Engineer: What surface does the binder cover? The target is a nitroreductase domain-containing protein: MPDIFDVLSERRSIRSYTGEEVSEDHLNIILEAACSAPSAGNLQAYEIVVVRDPDRKKLLARASYNQNFMINASVHLVFLSVPQRSSTRYGRRGAELYSLQDATIAATFAMLAAHALGYGTCWIGAFDDSKVMEVVKAPPDRRPVAIIVIGKTREVERPTRRRKMESFVFSEVHGAPFVHKPTMPKLLREGC

The starting binder is a nanobody: QVQLVESGGGLVQAGGSLRLACIASGRSFSDYNMAWFRQAPGKEREFVAAIGSFLGRPYYGESVKGRFTISRDNAKNTVYLQMNRLKPEDTAVYFCAARPSSSPGRNFGGYYDFWGQGTQVTVSS

The predicted pose of the binder on its target:
């Protein structure tokens, strides 16, 4: 199994899937990885809808502005934030920020675990929230945060460029240069 | 611009029924999520029901679940609220609301872009 730095350096957004199934054991491991994510107050203010039904996947692709490559991914994990679970303890900040962070971190852990198991993944952030809610029959107070599509792929994607490190990393105060020394080559993208 | 006009309000005895209608003018009614809210005197506006534009899925507030039914007729640009087994606490001004389905970050119980002027529903004991 690849180490964490292999996963971080090699993960790509995959938009071509074979249609082959993700095994039940692997799906369980991916969900367990999501569950291990940190959350504000350990509240886990998120829910995950596991979608494998072909017709529902077609509806999710339509709800995601017709990103039809999604249809051939074996599994869609729809991450919903649960604002009230966090706001009961943290008020407005829980509802507006912490629950969004909780769902986002859990989705990230799931995506990285799926890559570590040898699957392609794509983070879908471009969708119509209300349509996604209709497809998965979400209660009205839930908010879709991300859809992670997971499946077997033969696609190999090139690493994408990244912003120059000093354009977004600062020392002590915003705008003060942080001097980056290249250290782990496999994590370095073109442009850094 | 979408204009929304409610009708069907009135006085009814407890246990009775009313059917509210909201007629939308303007283009693309079928692309709008539609909702009903209500506001009793001295209280905050309360979510009652919504119906999605994509699959027509209805959503209900807890206080009306099982008693109220929302529906839509895209051919008539109309959304309906069938209110059964009415109680005195259902007394309020009922507002129709609309928003485009395309806006990210919105849920069905959140903010709506267009509102009607409201129709009074009074339930006597």
């Amino acid at each position: 199994m690849p180490d964490i730095f292999d996963v971080l350096s090699e993960r790509r957004s995959i938009r071509s899937y074979t249609g082959e199934e993700v095994s039940e054991d692997h799906l369980n491991i991916i969900l367990e990885a999501a569950c291990s994510a940190p959350s504000a107050g350990n509240l886990q203010a998120y829910e995950i809808v596991v979608v494998r039904d072909p017709d529902r996947k077609k509806l999710l692709a339509r709800a995601s502005y017709n990103q039809n490559f999604m249809i051939n991914a074996s599994v869609h994990l729809v991450f919903l934030s649960v604002p009230q679970r966090s706001s009961t303890r943290y008020g407005r900040r829980g509802a507006e920020l912490y629950s969004l962070q909780d769902a986002t971190i859990a989705a990230t852990f799931a995506m990285l675990a799926a890559h570590a198991l040898g699957y392609g993944t794509c983070w879908i952030g471009a969708f119509d929230d209300s349509k996604v809610m209709e497809v998965v029959k979400a209660p009205p107070d839930r908010r879709p945060v991300a859809i992670i599509v997971i499946g077997k792929t033969r696609e190999v994607e090139r690493p994408t460029r990244r912003r120059k490190m000093e354009s977004f990393v600062f020392s002590e105060v915003h705008g003060a240069p942080f001097v980056h020394k290249p250290t782990m080559p496999k994590l370095l993208r073109e442009g850094c | 611009q979408v204009q929304l006009v409610e009708s069907g309000g009135g006085l009814v005895q407890a246990g009775g029924s009313l059917r509210l209608a909201c007629i939308a003018s303007g283009r693309s009614f079928s692309d709008y999520n539609m909702a009903w809210f209500r506001q009793a005197p001295g209280k905050e506006r309360e979510f009652v029901a919504a119906i999605g534009s994509f699959l027509g899925r209805p959503y209900y507030g807890e206080s009306v679940k099982g008693r109220f039914t929302i529906s839509r007729d895209n051919a008539k640009n109309t959304v309906y609220l069938q209110m059964n087994r009415l109680k005195p606490e259902d007394t309020a001004v009922y507002f129709c609301a609309a928003r485009p389905s395309s806006s990210p970050g919105r849920n069905f119980g959140g903010y709506y872009d267009f509102w009607g002027q409201g129709t009074q529903v009074t339930v006597s004991s």

Analyst: It covers a helix carrying target S130, M133 and E134, the following loop around P140, and part of a neighbouring helix. Numbering is sequential along each chain, not an antibody scheme. Nothing here is measured in a lab; structures and outcomes alike are computed. Each step mutates the best design so far, called the reference, and is compared with it.

Engineer: Do F54V and R57L together undermine what the starting design does well?

Analyst: Yes, predicted binding falls sharply. In CDR2, F54 rests against target L59, R62, K131 and V135, while R57 lies along target E134 and K137. The variant has no reliable placement. Valine may be too small to replace the ring, but either mutation could be responsible.

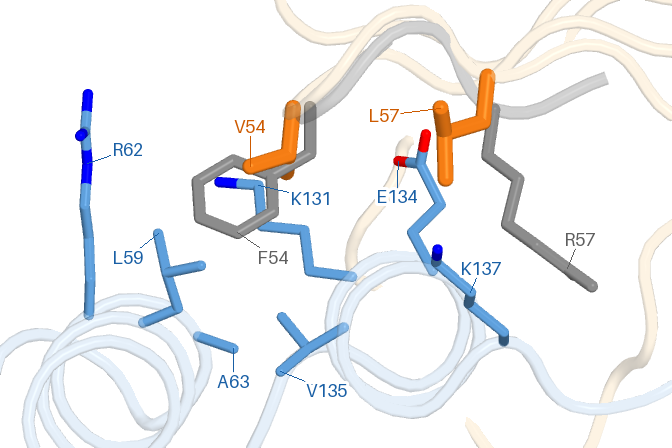
F54V and R57L near target L59, R62, E134 and K137, with old side chains gray, new ones orange and target residues blue. These views use one predicted model apiece and draw its polar contacts as dashes; a bond that most other predictions lack is treated as absent in the text.

Engineer: What is your best estimate of how G52K affects binding?

Analyst: It weakens it greatly, by this estimate. Binder G52 only grazes target E134, and with lysine no convincing complex emerges. The opposite charges look attractive, but there is probably no room for a long side chain.

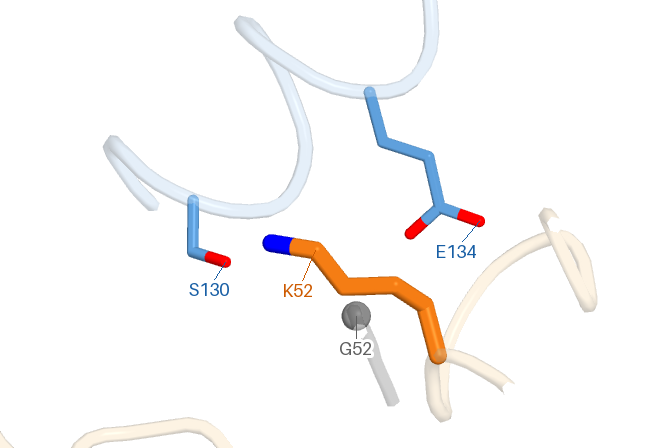
G52K beside target S130 and E134.

Engineer: Comment on whether R106F favours or disfavours binding.

Analyst: It favours predicted binding and becomes the reference. The CDR3 arginine only brushes target D129 and M133. Phenylalanine settles against target S130, M133 and P140, with a hydrogen bond between its backbone and that of P140. Methionine and proline offer a nonpolar surface that plausibly suits a ring better than a charge. Nearby, binder P104 gains contact with target D129 and R143, while binder G105 loses its bond to D129 and binder F108 leaves S130.

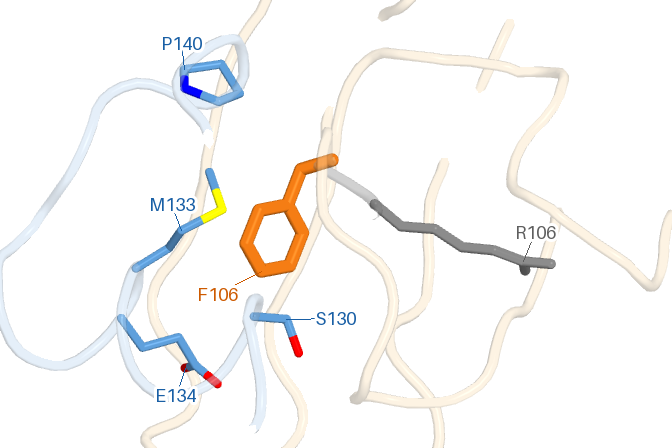
R106F with target S130, M133 and P140, the old binder laid onto the new pose.

Engineer: Does G105F undermine what this reference does well?

Analyst: No, it is predicted to build on it, and is carried forward. Glycine skims target M133, P140 and R142, whereas phenylalanine lies against target P83, D141, R142 and R143. Even charged residues have nonpolar carbon segments, and the ring probably covers surface that glycine cannot reach.

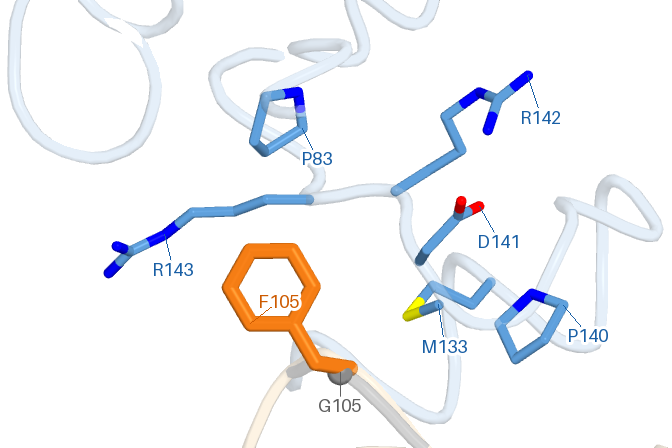
G105F among target P83, D141, R142 and R143.

Engineer: Would you expect N33D to strengthen, weaken or preserve binding?

Analyst: Weaken it severely, by this estimate, so the reference stands. In CDR1, N33 hydrogen-bonds to target S130; the aspartate variant finds no dependable pose. The shape hardly changes, which suggests that negative charge is unwelcome so near target E134.

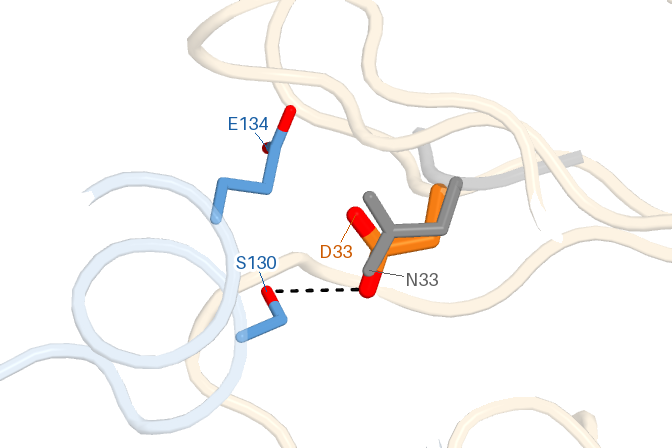
N33D near target S130 and E134.

Engineer: Does G56E favour or disfavour binding?

Analyst: Neither, in the prediction, and glycine stays. Both residues hydrogen-bond to target E134 through the binder's backbone, a contact that does not use the side chain.

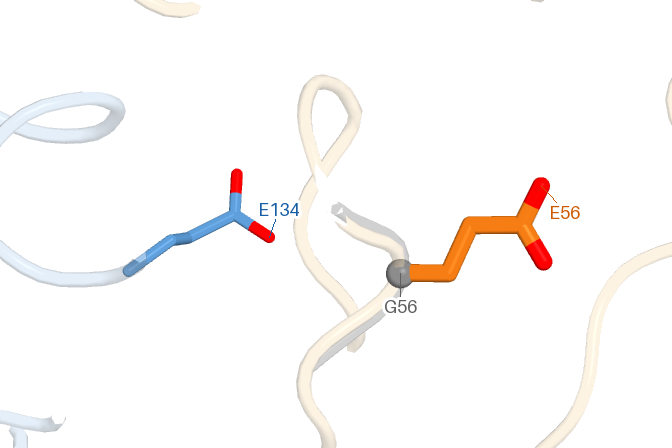
G56E beside target E134.

Engineer: Does G56W undermine the reference?

Analyst: No, its computed binding keeps pace, though it is not adopted. The same backbone bond to target E134 persists and the ring adds no contact. With both charge and bulk tolerated, this side chain likely points away from the target.

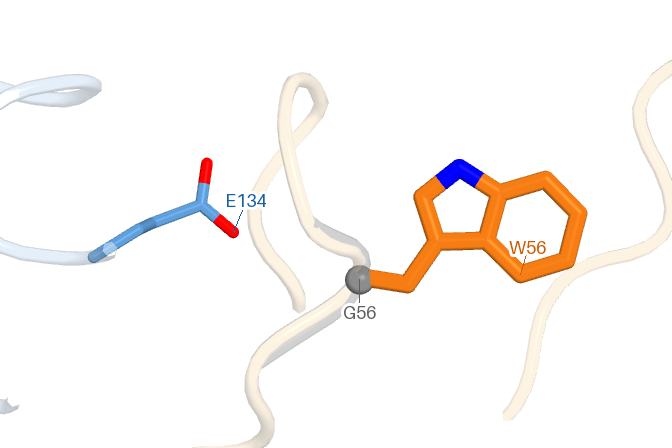
G56W beside target E134.

Engineer: What is your estimate for G52K combined with S102R?

Analyst: Much weaker predicted binding, and neither is kept. In the reference, G52 sits at the edge of target E134 and the backbone of S102 bonds to target D128. The variant cannot be placed with confidence. G52K alone does similar damage, so this says little about S102R.

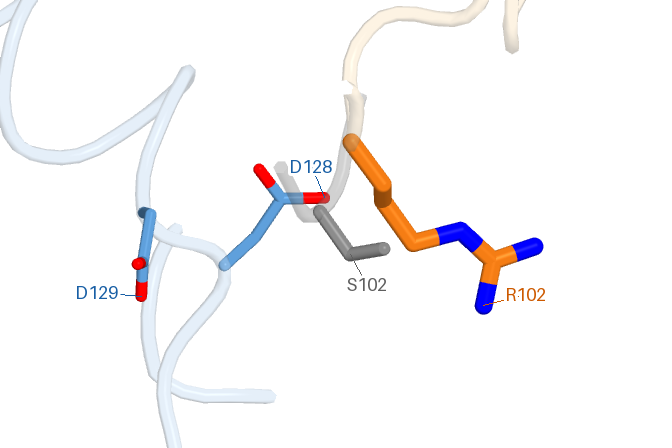
S102R near target D128 and D129.

Engineer: Comment on whether F105Q favours or disfavours binding.

Analyst: It disfavours modelled binding, so F105 remains. Glutamine touches target D141 and hydrogen-bonds to the backbone at D141 and R142, and binder N107 also reaches D141. However, the ring's contacts with target P83 and R143 disappear. Broad packing seems worth more here than added hydrogen bonds, which must compete with water.

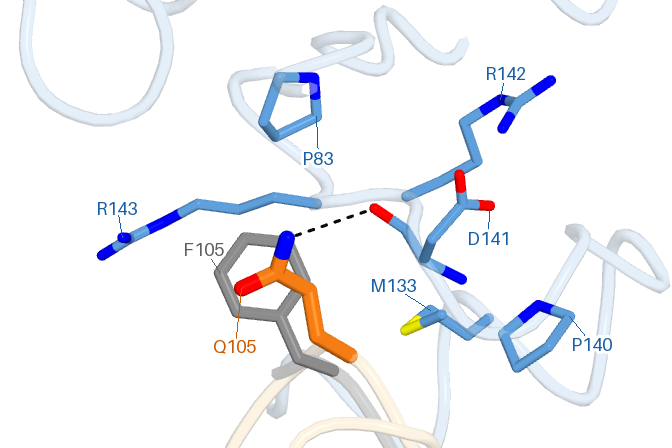
F105Q among target P83, D141, R142 and R143.

Engineer: Do F54I and Y59Q undermine what the reference does well?

Analyst: Yes, heavily, according to the prediction, and both are dropped. Binder F54 fits against target L59, R62, K131 and V135, and binder Y59 leans on target P140. Without those rings no trustworthy pose appears. Lost aromatic packing is a reasonable explanation, but the two effects cannot be separated.

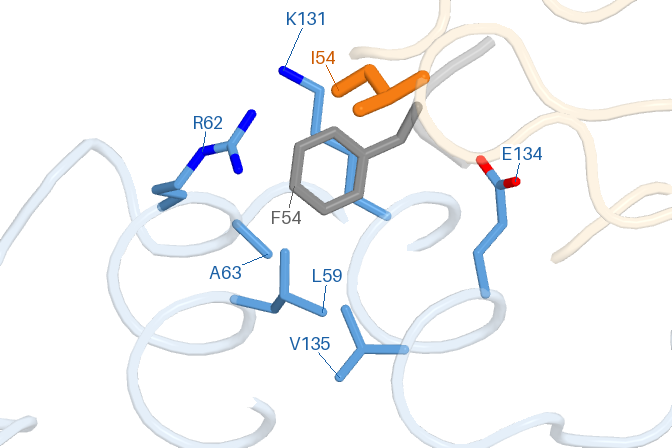
F54I with target L59, R62, K131 and V135, the variant laid onto the earlier design's pose.

Engineer: Could you estimate whether S102Q strengthens, weakens or preserves binding?

Analyst: Preserves it, by this estimate, and serine stays. Glutamine keeps the backbone bond to target D128 and adds one to the backbone of target D129. This position appears to work mainly through its main chain.

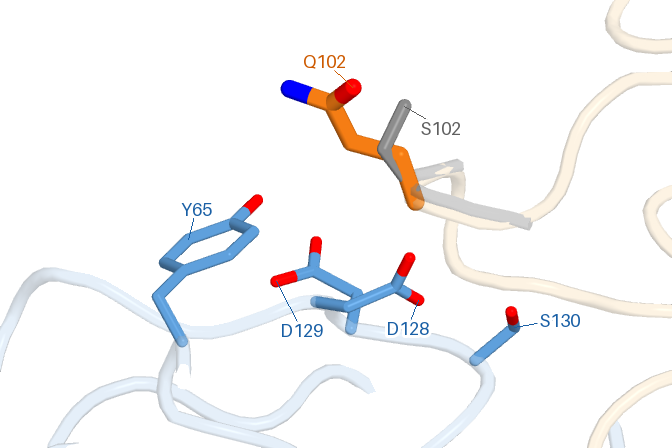
S102Q near target Y65, D128, D129 and S130.

Engineer: Do R57T and R99K together favour or disfavour binding?

Analyst: They favour predicted binding, and both enter the reference. Binder R57 touches target E134 and K137 and bonds to the backbone of K137 and A138. Threonine gives up that longer reach, keeps the packing and backbone bond with E134, and adds a side-chain hydrogen bond to it. Binder position 99 hardly meets target S130 with either residue. Elsewhere, binder S101 gains contacts with target D128 and D129, binder N107 reaches target D141, and binder L55 leaves target L59. A short hydroxyl side chain may suit E134 well, but neither mutation is tested alone.

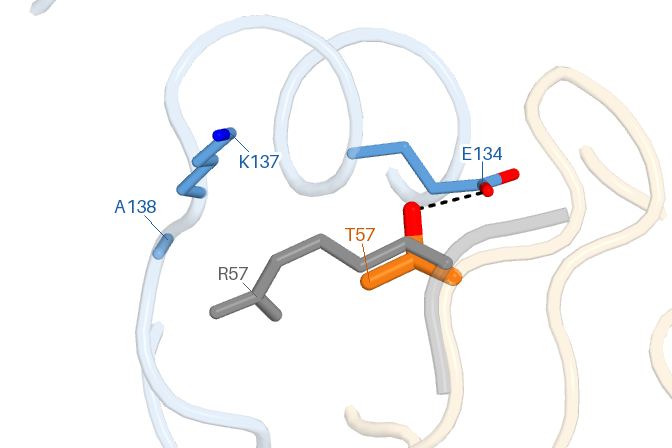
R57T with target E134, K137 and A138.

Engineer: Do N33A and N107S undermine this reference?

Analyst: No, they keep pace in the prediction, without being adopted. Alanine loses the hydrogen bond to target S130. Where binder N107 rests on target P140 and D141, serine keeps P140 and hydrogen-bonds to its backbone. Binder F108 picks up D141, and binder L55 regains target L59. Either the N33 bond is dispensable or these gains offset its loss. Both readings are compatible with charge being the trouble in N33D.

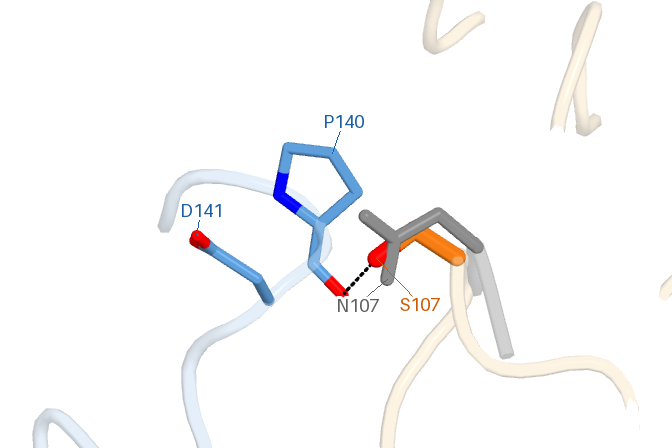
N107S beside target P140 and D141.

Engineer: What is your best estimate for G110S?

Analyst: Binding is expected to be preserved, and the reference is unchanged. Neither residue makes lasting contact with the target. Binder L55 regains target L59, with no evident benefit.

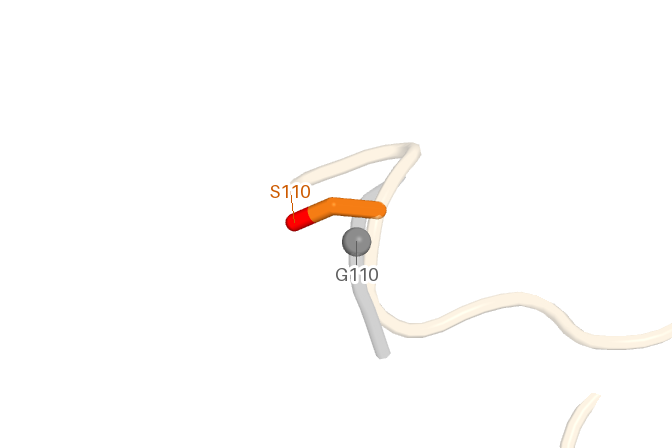
G110S, with no target residue close enough to be drawn.

Engineer: Comment on whether Y59E favours or disfavours binding.

Analyst: It strongly disfavours predicted binding, so tyrosine stays. Binder Y59 rests on target P140, and the glutamate variant has no credible placement. Aromatic rings pair well with proline. Losing that pairing, bringing negative charge near target E134, or both could explain the result.

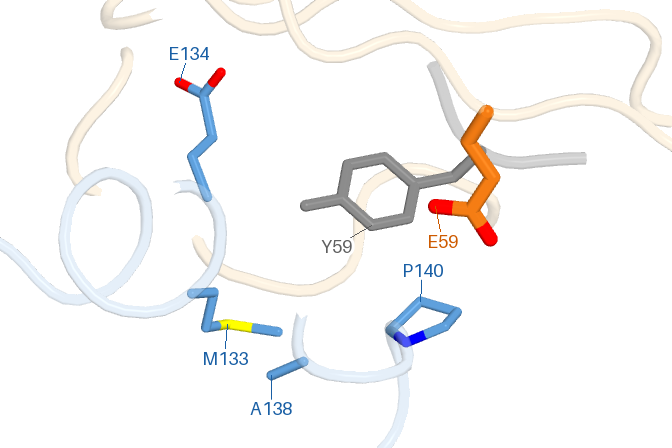
Y59E near target M133, E134, A138 and P140.

Engineer: Which design comes out best overall?

Analyst: The one carrying R57T, R99K, G105F and R106F. Its predicted binding is far better than the starting design's, and its interface is modelled with confidence. Its sequence is: QVQLVESGGGLVQAGGSLRLACIASGRSFSDYNMAWFRQAPGKEREFVAAIGSFLGTPYYGESVKGRFTISRDNAKNTVYLQMNRLKPEDTAVYFCAAKPSSSPFFNFGGYYDFWGQGTQVTVSS

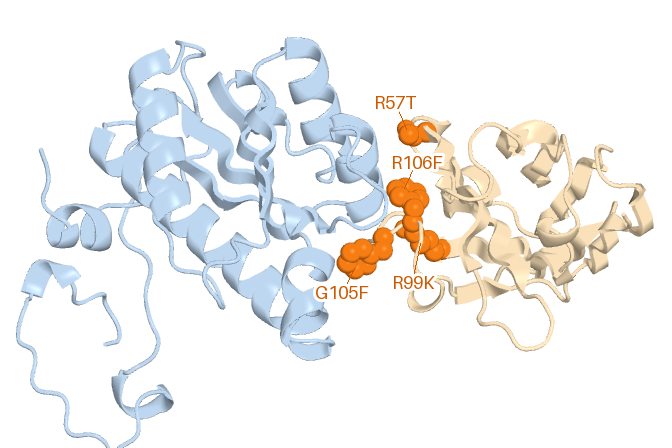
The whole final complex, with the target pale blue, the binder pale orange and the side chains that differ from the start as orange spheres.

Engineer: What does this target want from a binder?

Analyst: The predictions favour aromatic packing around a hydrogen-bonded centre. The clearest evidence is in CDR3, where F106 covers target M133 and P140, and F105 spans target P83 and D141 through R143. They also favour keeping binder Y59 against P140, and probably binder F54 between the two target helices, although F54 is only ever changed alongside another residue.

At the centre, target E134 takes hydrogen bonds from the binder's backbone at positions 53 through 57 and from the hydroxyl of T57, which is favoured in combination with K99. Binder S101 holds target D128 through S130. Binder positions 56, 102 and 110 tolerate the single mutations tried, without gain.

The predictions argue against a bulky residue like lysine at binder position 52, acidic side chains at 33 or 59, and trading the ring at 105 for a polar side chain like glutamine, even when it adds hydrogen bonds.